Mutational analysis of a minibinder against a Chromatiaceae PIN-like domain-containing protein

Target sequence: MTTHYLIDYESIQPKQLEGWLANETSITLFVGPQQHRLPIDLVMRMQALGERGRYVKIERAGKNALDFHLAFYLGELAAADPQARYRILSKDSGFDSLIAHLQARGLDVERLREDPAARDGSPAVADLPATPADGDEG

Starting sequence of the 67-residue binder: QEAFEAEFLERRRRRLQPYSERKARRRARRRARLARRGLDGEEDEDDVEVPIEEALILAAAYERAAQ

Predicted structure:
């Protein structure tokens, strides 16, 4: 069973993705127009994911542009893989109305406010970017 | 020899190597500094960064979302 993580990088900037490779995992990382740099550890992990690690670079600034793009790609993925799990990594509760709608349609969609590896306690890096100021300063 | 997958992967790995080596050196210096002060802790400063355009070029899958 595949789990798709859709990461709102404007909201949460994970430093590493180590805990997210324990299962079949697909990552889509949404990077806003103001984000010009990414931490080397994140980039190396995304590279190691191969085709399971995808970037979506939002080229034009706009109110909620990242949110709208994330919602579109979530819909596209869910249509192609409706049995998969979907996890939106974002502190923006603006997604919650959409999530409730998708759940009512039978999709397994949740929003996470922090890296799930931090909650699991399994990775050696337990101090994950639930407070991700480091990633936004790049 | 661009047709060879191994050559492609090596080129991609090589482009990230300076960044990872810089981070390793900074981490080692910070650990040595903390050890001299008797502080015990893992400090990982993410001040080694890759430009987004370079990260995209090295990615196996990316999209530019033009509106």
């Amino acid at each position: 069973m595949t789990t798709h993580y859709l990461i709102d990088y404007e909201s949460i900037q994970p430093k590493q993705l180590e805990g997210w490779l324990a299962n079949e995992t697909s990552i889509t990382l949404f990077v806003g127009p103001q984000q010009h740099r990414l931490p080397i550890d994140l980039v190396m992990r995304m590279q190691a994911l191969g085709e399971r690690g995808r970037y979506v670079k939002i080229e034009r600034a706009g109110k909620n542009a990242l949110d709208f793009h994330l919602a579109f790609y979530l819909g596209e993925l869910a249509a192609a893989d409706p049995q998969a799990r979907y996890r939106i990594l974002s502190k923006d509760s603006g997604f919650d109305s959409l999530i409730a709608h998708l759940q009512a349609r039978g999709l397994d969609v949740e929003r996470l406010r922090e890296d799930p590896a931090a909650r699991d306690g399994s990775p050696a890096v337990a101090d994950l970017p639930a407070t991700p100021a480091d990633g936004d300063e790049g | 020899q661009e047709a060879f997958e191994a050559e492609f992967l090596e080129r991609r790995r090589r482009r990230l190597q300076p960044y990872s080596e810089r981070k390793a050196r900074r981490r080692a210096r910070r650990r040595a500094r903390l050890a001299r002060r008797g502080l015990d802790g893992e400090e990982d400063e993410d001040d080694v960064e890759v430009p987004i355009e370079e990260a995209l070029i090295l990615a196996a899958a990316y999209e530019r979302a033009a509106q």

The site on this PIN-like protein comprised a strand (Arg37 to Pro39), a helix bearing Ile40, Val43, Met44 and Gln47, and a strand bearing Tyr55 and Lys57. The binder paired a short strand with the target backbone and laid two helices against the surrounding side chains. All structures and changes in binding were computed, and none was measured. Each round began from the current lead, and its mutations were kept only if the variant ranked better. Residues below belong to the binder unless assigned to the target.

1. Val48Asn/Glu49Ser/Val50Ile/Leu58Pro altered three residues lying along target Arg37, Leu38, Ile40 and Val43, and a leucine grazing target Gln47. The variant was predicted to bind more weakly. It could not be placed reliably, perhaps because asparagine removed nonpolar packing or proline disturbed the second helix.

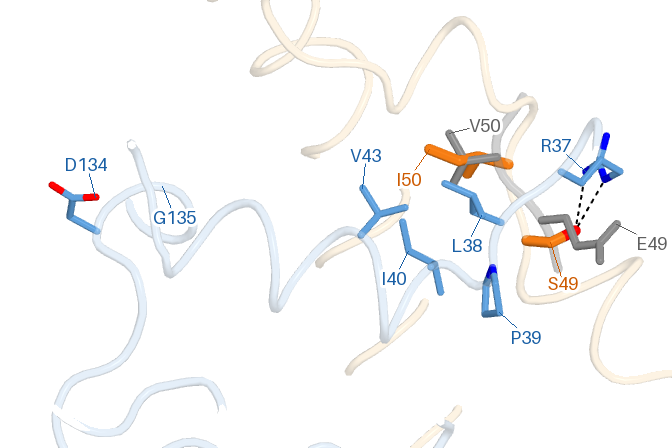
Glu49Ser and Val50Ile near target Arg37 to Ile40 and Val43, with old side chains gray, new ones orange and target residues blue. The close-ups each come from a single predicted structure, whose polar contacts are dashed; the text goes by what most predictions agree on, which may be fewer bonds.

2. In Tyr19Ile/Val48Ile/Val50Tyr/Glu63Gln, the first three original residues had rested on target Ile40, while Glu63 had brushed target Arg54. This set was expected to reduce affinity. No dependable pose emerged, and reshaping three side chains around target Ile40 may have spoiled the fit.

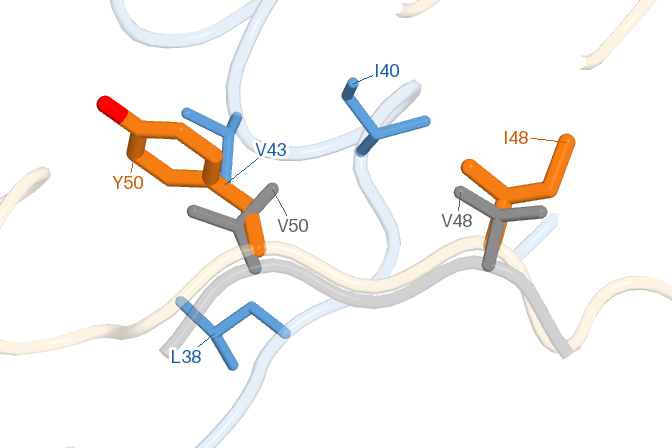
Val50Tyr and Val48Ile beside target Leu38, Ile40 and Val43.

3. Ser20Leu/Asp47Glu replaced a first-helix serine that scarcely reached target Ile40 and Met44, and a loop aspartate with no lasting contact. The pair came out ahead in the prediction and gave the new lead. Leu20 packed against both hydrophobic residues and Glu47 reached target Pro39, so either longer side chain may have helped by covering more surface.

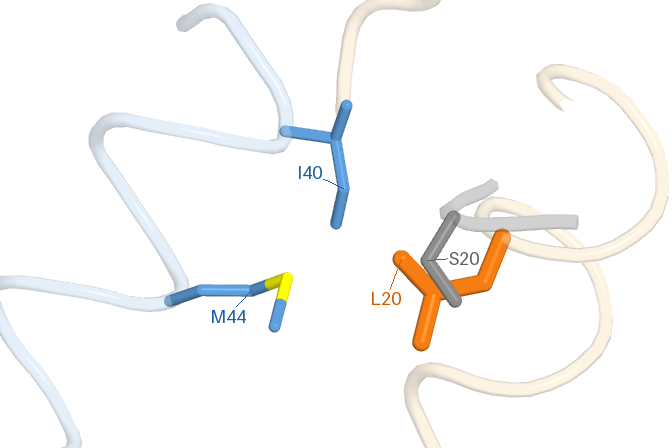
Ser20Leu beside target Ile40 and Met44.

4. Phe8Tyr/Glu49Leu changed a first-helix residue with no steady partner and a strand residue lying on target Arg37 and Leu38. Predicted affinity was essentially unchanged, and the current lead stood. Tyr8 remained unengaged, while Leu49 touched target Arg37 and Pro39, apparently an even exchange.

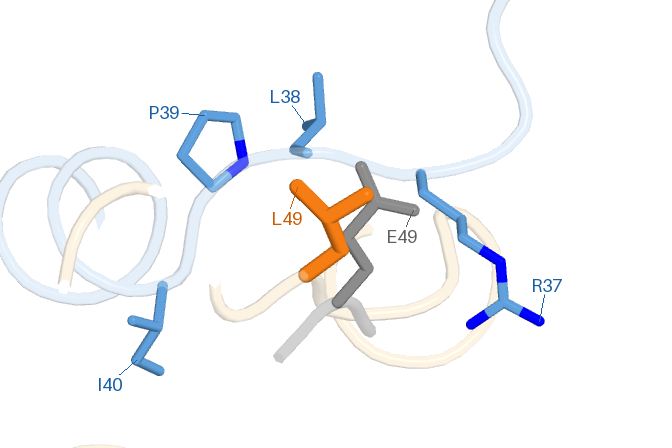
Glu49Leu opposite target Arg37 to Ile40.

5. Arg12Ser/Glu49Leu/Ala59Glu/Ala66Thr combined the same strand mutation with three in the helices. Arg12 had hydrogen-bonded to target Gln47, Ala59 had rested on target Tyr55, and Ala66 had grazed target Glu51. Predicted to bind far more tightly, this variant became the current lead. Glu59 hydrogen-bonded to the backbone of target Tyr55, Ser12 kept the bond to target Gln47, and Thr66 made no steady contact. Elsewhere, Leu9 and Arg13 gained packing on target Gln47 and Met44, respectively, and Tyr62 bonded to the backbone of target Glu51. Both helices seemed better seated, although no single mutation could be credited.

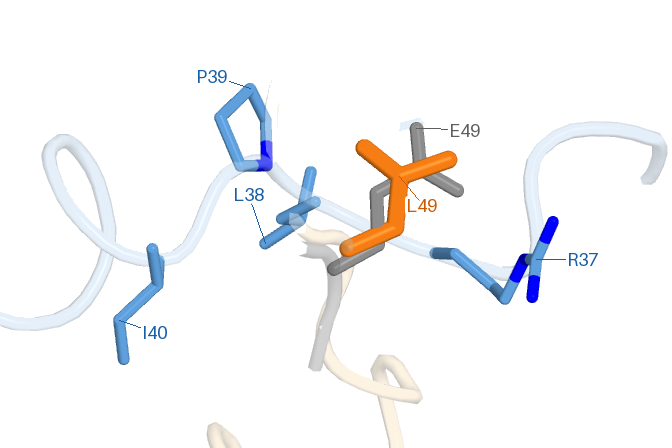
Glu49Leu with target Arg37, Leu38, Pro39 and Ile40.

6. Leu9Gln/Leu49Tyr/Val50Ile/Ala55Trp affected a contact with target Gln47 and Ala48, both strand residues, and a second-helix alanine facing target Val43 and Tyr55. The variant ranked far worse. Gln9 and Trp55 formed hydrogen bonds, but Ile50 lost target Ile40 and Val43, and Glu59 lost its bond to the target backbone. The bulky indole may have displaced its neighbours.

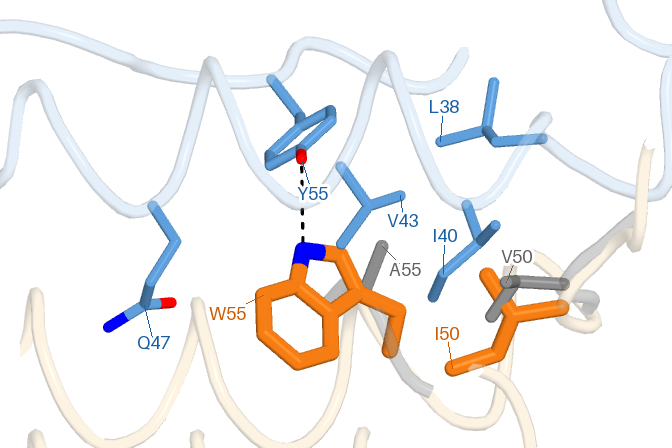
Val50Ile and Ala55Trp among target Leu38, Ile40, Val43, Gln47 and Tyr55.

7. Phe8Tyr/Ser12Arg centred on target Gln47, which Phe8 had brushed and Ser12 had hydrogen-bonded. A weaker binder was expected. Tyr8 took over the hydrogen bond, but the packing of Leu9 on target Gln47 and Arg13 on target Met44 disappeared, as did the Tyr62 bond. These losses probably outweighed the gain.

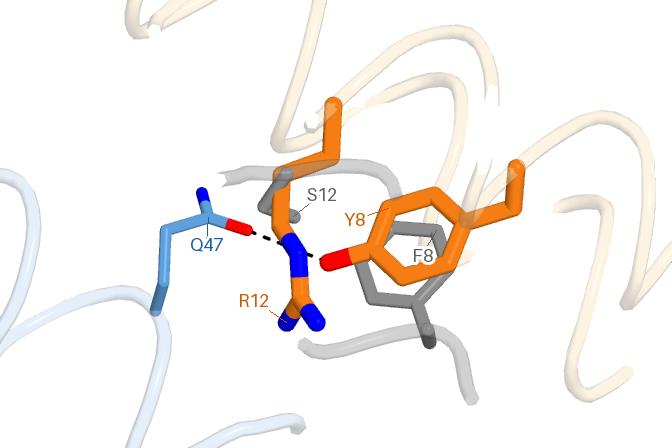
Ser12Arg and Phe8Tyr around target Gln47.

8. Phe8Tyr/Arg11Gln paired the same change near target Gln47 with replacement of an arginine outside the interface. It came out behind in the prediction. Tyr8 again bonded to target Gln47, but Ser12 stopped packing there and Tyr62 lost its hydrogen bond, which may explain the decline.

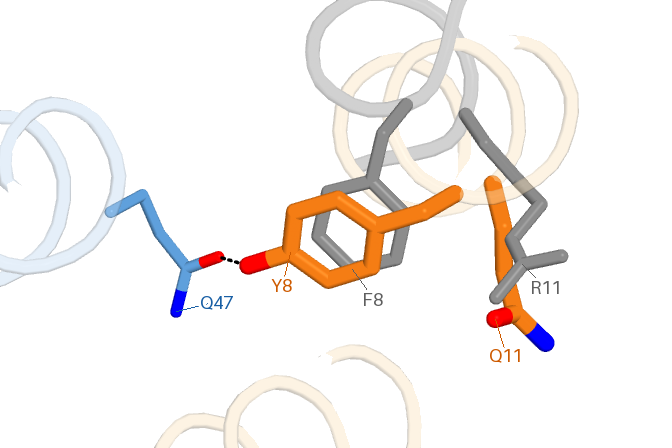
Phe8Tyr and Arg11Gln near target Gln47, with the old binder superimposed on the new pose.

9. Val48Leu/Ala55Asn/Glu59Pro/Tyr62Ile altered the loop contact with target Ile40 and the helical face meeting target Val43, Tyr55, Gly50 and Glu51. Binding was predicted to be much weaker. The complex was too uncertain to interpret, though proline cannot reproduce the Glu59 side-chain bond and may have distorted the helix.

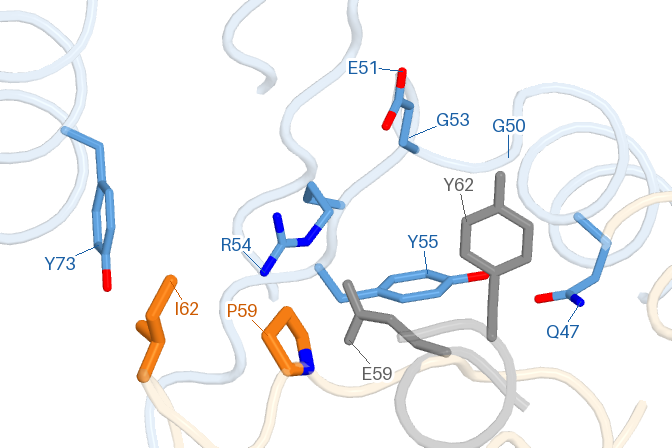
Tyr62Ile and Glu59Pro near target Gly50, Glu51 and Tyr55, with the variant superimposed on the earlier pose.

10. Phe8Tyr/Ala61Leu changed the phenylalanine bordering target Gln47 and a second-helix alanine with no stable target contact. The pair ranked worse. Leu61 found no partner, and Tyr8 bonded to target Gln47 while Ser12 ceased to. Leu9 and Arg13 also lost packing, suggesting a less favourable seating of the first helix.

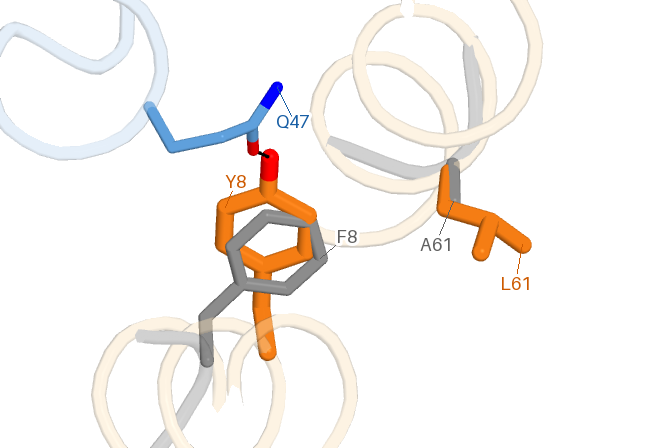
Phe8Tyr and Ala61Leu shown with target Gln47.

11. Phe8Tyr/Arg11Gln/Ser12Arg/Tyr62Leu joined the mutations of rounds 7 and 8 to replacement of Tyr62, which had covered target Gly50 and Glu51 and bonded to the latter's backbone. The combination was expected to enhance affinity and was carried forward. Tyr8 bonded to target Gln47, Arg12 packed against it, Leu62 rested on target Gly50, and Thr66 gained a hydrogen bond to target Glu51, although Leu9 and Arg13 lost packing. Only Tyr62Leu was previously untried. It may have let the helix end settle closer, but its effect was not separated from the others.

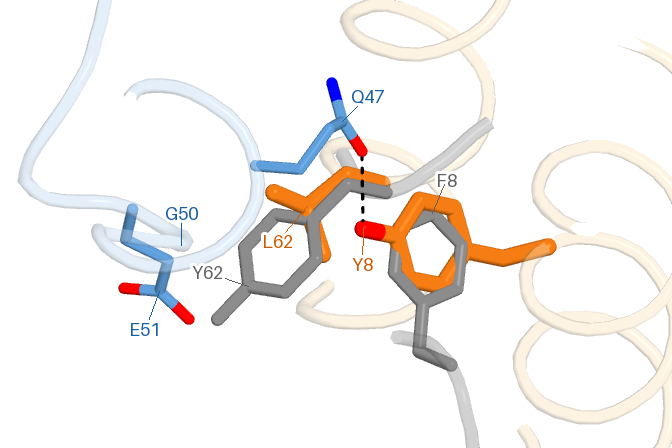
Tyr62Leu and Phe8Tyr with target Gln47, Gly50 and Glu51.

12. Glu47Ala/Leu49Val replaced a glutamate that now formed a salt bridge with target Lys15, and the leucine on target Arg37 and Pro39. The variant ranked about level and was not retained. Ala47 only grazed target Pro39, while Val49 met target Arg37 and Leu38, suggesting that the salt bridge was dispensable here.

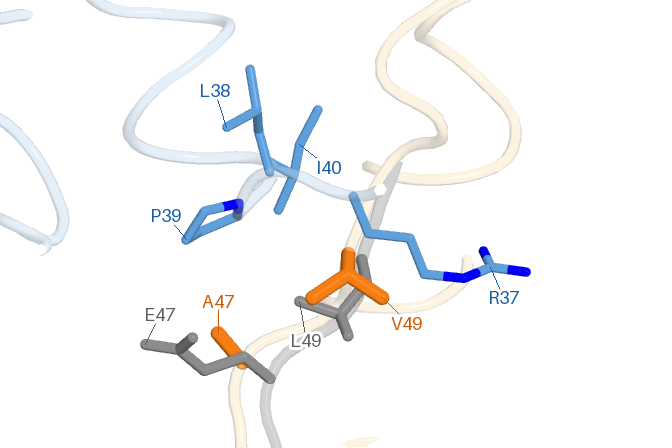
Leu49Val and Glu47Ala along target Arg37 to Ile40, with the old binder superimposed on the new pose.

13. Leu49Ala/Ile52Val/Leu58Ile/Glu59Val shortened strand residue 49 and the isoleucine nestled among target Val31, His36, Leu38 and Lys57, and altered contacts with target Gln47 and Tyr55. A far weaker binder was expected. No credible pose was obtained, but reduced hydrophobic packing and removal of the Glu59 carboxylate were plausible causes.

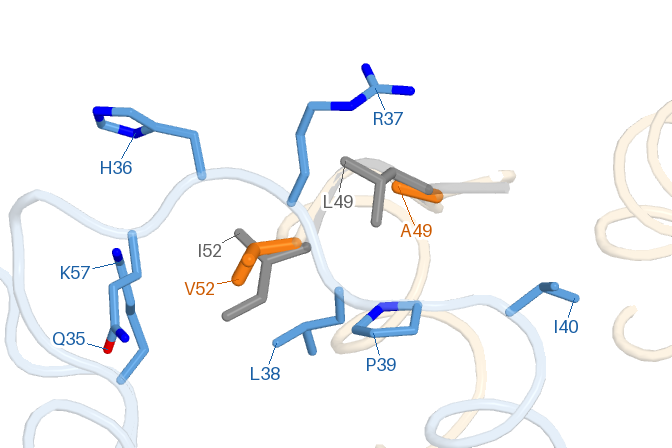
Ile52Val and Leu49Ala near target Gln35 to Ile40 and Lys57.

14. Val50Glu/Leu58Ile replaced the valine against target Ile40 and Val43 and the leucine against target Gln47. It came out far behind in the prediction. Its placement was unresolved, though burying a charge against those nonpolar target residues would probably be costly.

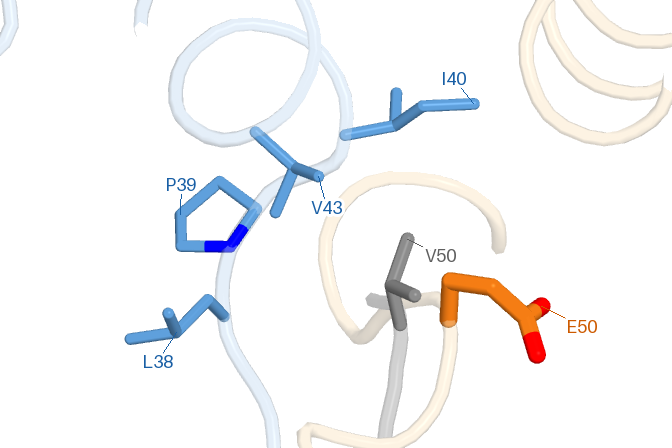
Val50Glu facing target Leu38, Pro39, Ile40 and Val43.

15. Arg12Ser/Glu47Asp/Val50Ile/Thr66Ala changed residues whose target partners included Gln47, Lys15, Ile40 and Glu51, respectively. These mutations were expected to reduce affinity sharply. Ile50 preserved the valine's contacts, but the other three largely disengaged and Leu16 left target Val43. Several losses may therefore have accumulated.

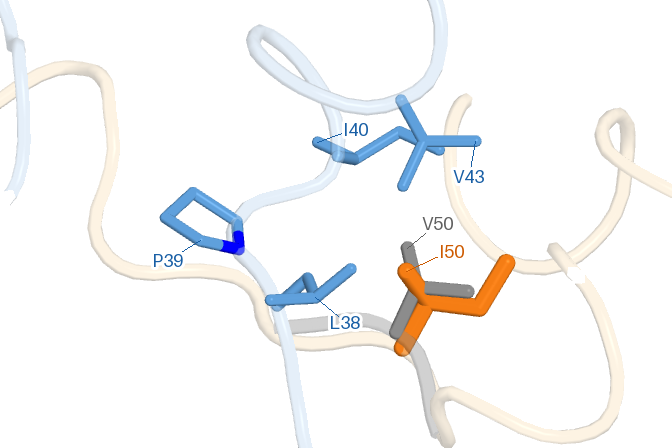
Val50Ile facing target Leu38, Pro39, Ile40 and Val43.

16. Leu20Ser/Val48Ser/Leu49Val/Glu59Ser involved two residues covering target Ile40, the strand leucine on target Arg37 and Pro39, and the glutamate bonded to target Tyr55. The design ranked much worse. It lacked a trustworthy pose, and small polar serines were presumably poor cover for the hydrophobic target helix.

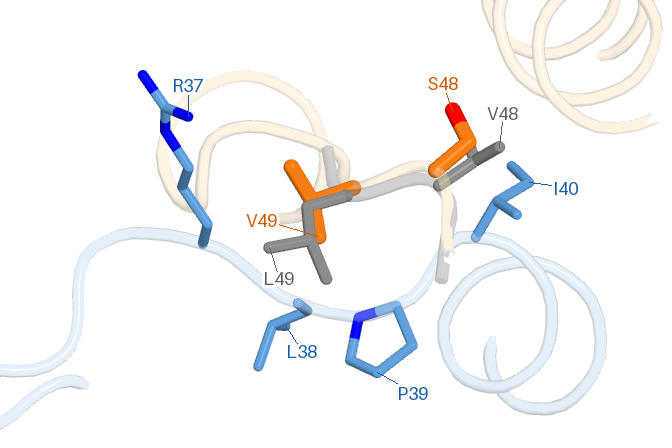
Leu49Val and Val48Ser along target Arg37 to Ile40.

17. Leu49Trp/Ala55Tyr put aromatic rings where leucine had met target Arg37 and Pro39 and alanine had met target Val43 and Tyr55. The variant was predicted to bind far more weakly. Trp49 added target Leu38 and the new tyrosine bonded to target Gln47, but that glutamine lost its Tyr8 bond and Leu58 packing, and Ile52 left target Val31. As in round 6, crowding at binder position 55 was a likely factor.

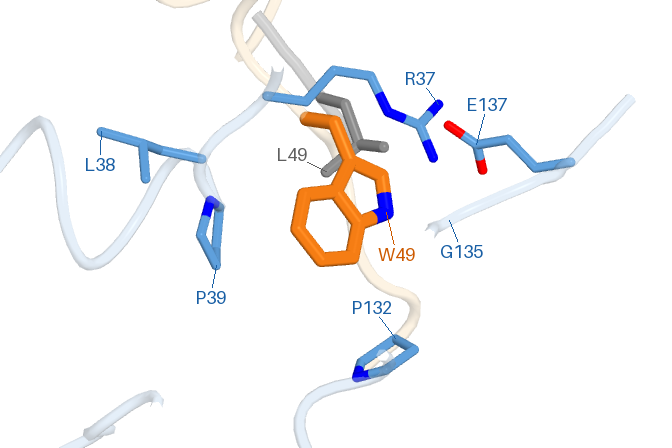
Leu49Trp near target Arg37 to Pro39, with the old binder superimposed on the new pose.

18. Glu47Asp/Leu49Val/Ile52Met/Leu58Gln changed residues whose target partners included Lys15, Pro39, Lys57 and Gln47, respectively. It fell far behind in the prediction. Met52 kept its backbone bond but traded target Lys57 for Gln35, Asp47 and Gln58 made no steady contact, and Tyr8 lost its hydrogen bond. Since Val49 had been tolerated in round 12, the other mutations seemed likelier causes.

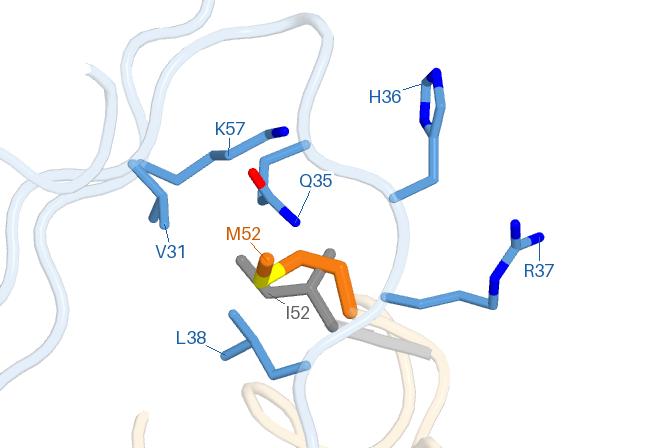
Ile52Met among target Val31, Gln35 to Leu38 and Lys57.

The best design was that of round 11, which was predicted to bind far more tightly than the start. It carried Phe8Tyr/Arg11Gln/Ser20Leu/Asp47Glu/Glu49Leu/Ala59Glu/Tyr62Leu/Ala66Thr, and its interface was modelled with confidence.

Final sequence: QEAFEAEYLEQRRRRLQPYLERKARRRARRRARLARRGLDGEEDEDEVLVPIEEALILEAALERATQ

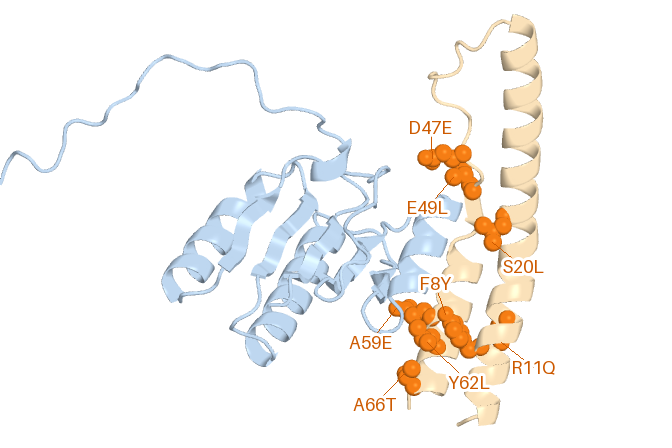
The final complex, with the target pale blue, the binder pale orange and side chains differing from the start as orange spheres.

The predictions favoured a core of backbone hydrogen bonds from Val48, Val50 and Ile52 to target Ile40, Leu38 and His36, with these branched nonpolar side chains packed alongside. Leu16, Tyr19 and Leu20 supplied hydrophobic cover for target Ile40, Val43 and Met44. On the second helix, the preferred pattern was a small Ala55, leucines at 56 and 58, and a Glu59 able to reach the backbone of target Tyr55. At the rim, the polar Tyr8, Lys23 and Thr66 met target Gln47, Asp41 and Glu51, although Tyr8 came out ahead only in the combination containing Leu62. Position 49 accepted leucine or valine, and position 47 glutamate or alanine.

The predictions disfavoured variants with large rings at position 55, proline in the second helix, small polar or charged replacements in the cover over target Ile40, or any tested replacement of Val48, Val50, Ile52, Leu58 or Glu59, though none of these was tried alone. An added hydrogen bond often came with lost packing elsewhere, so each new contact was best judged against what it displaced.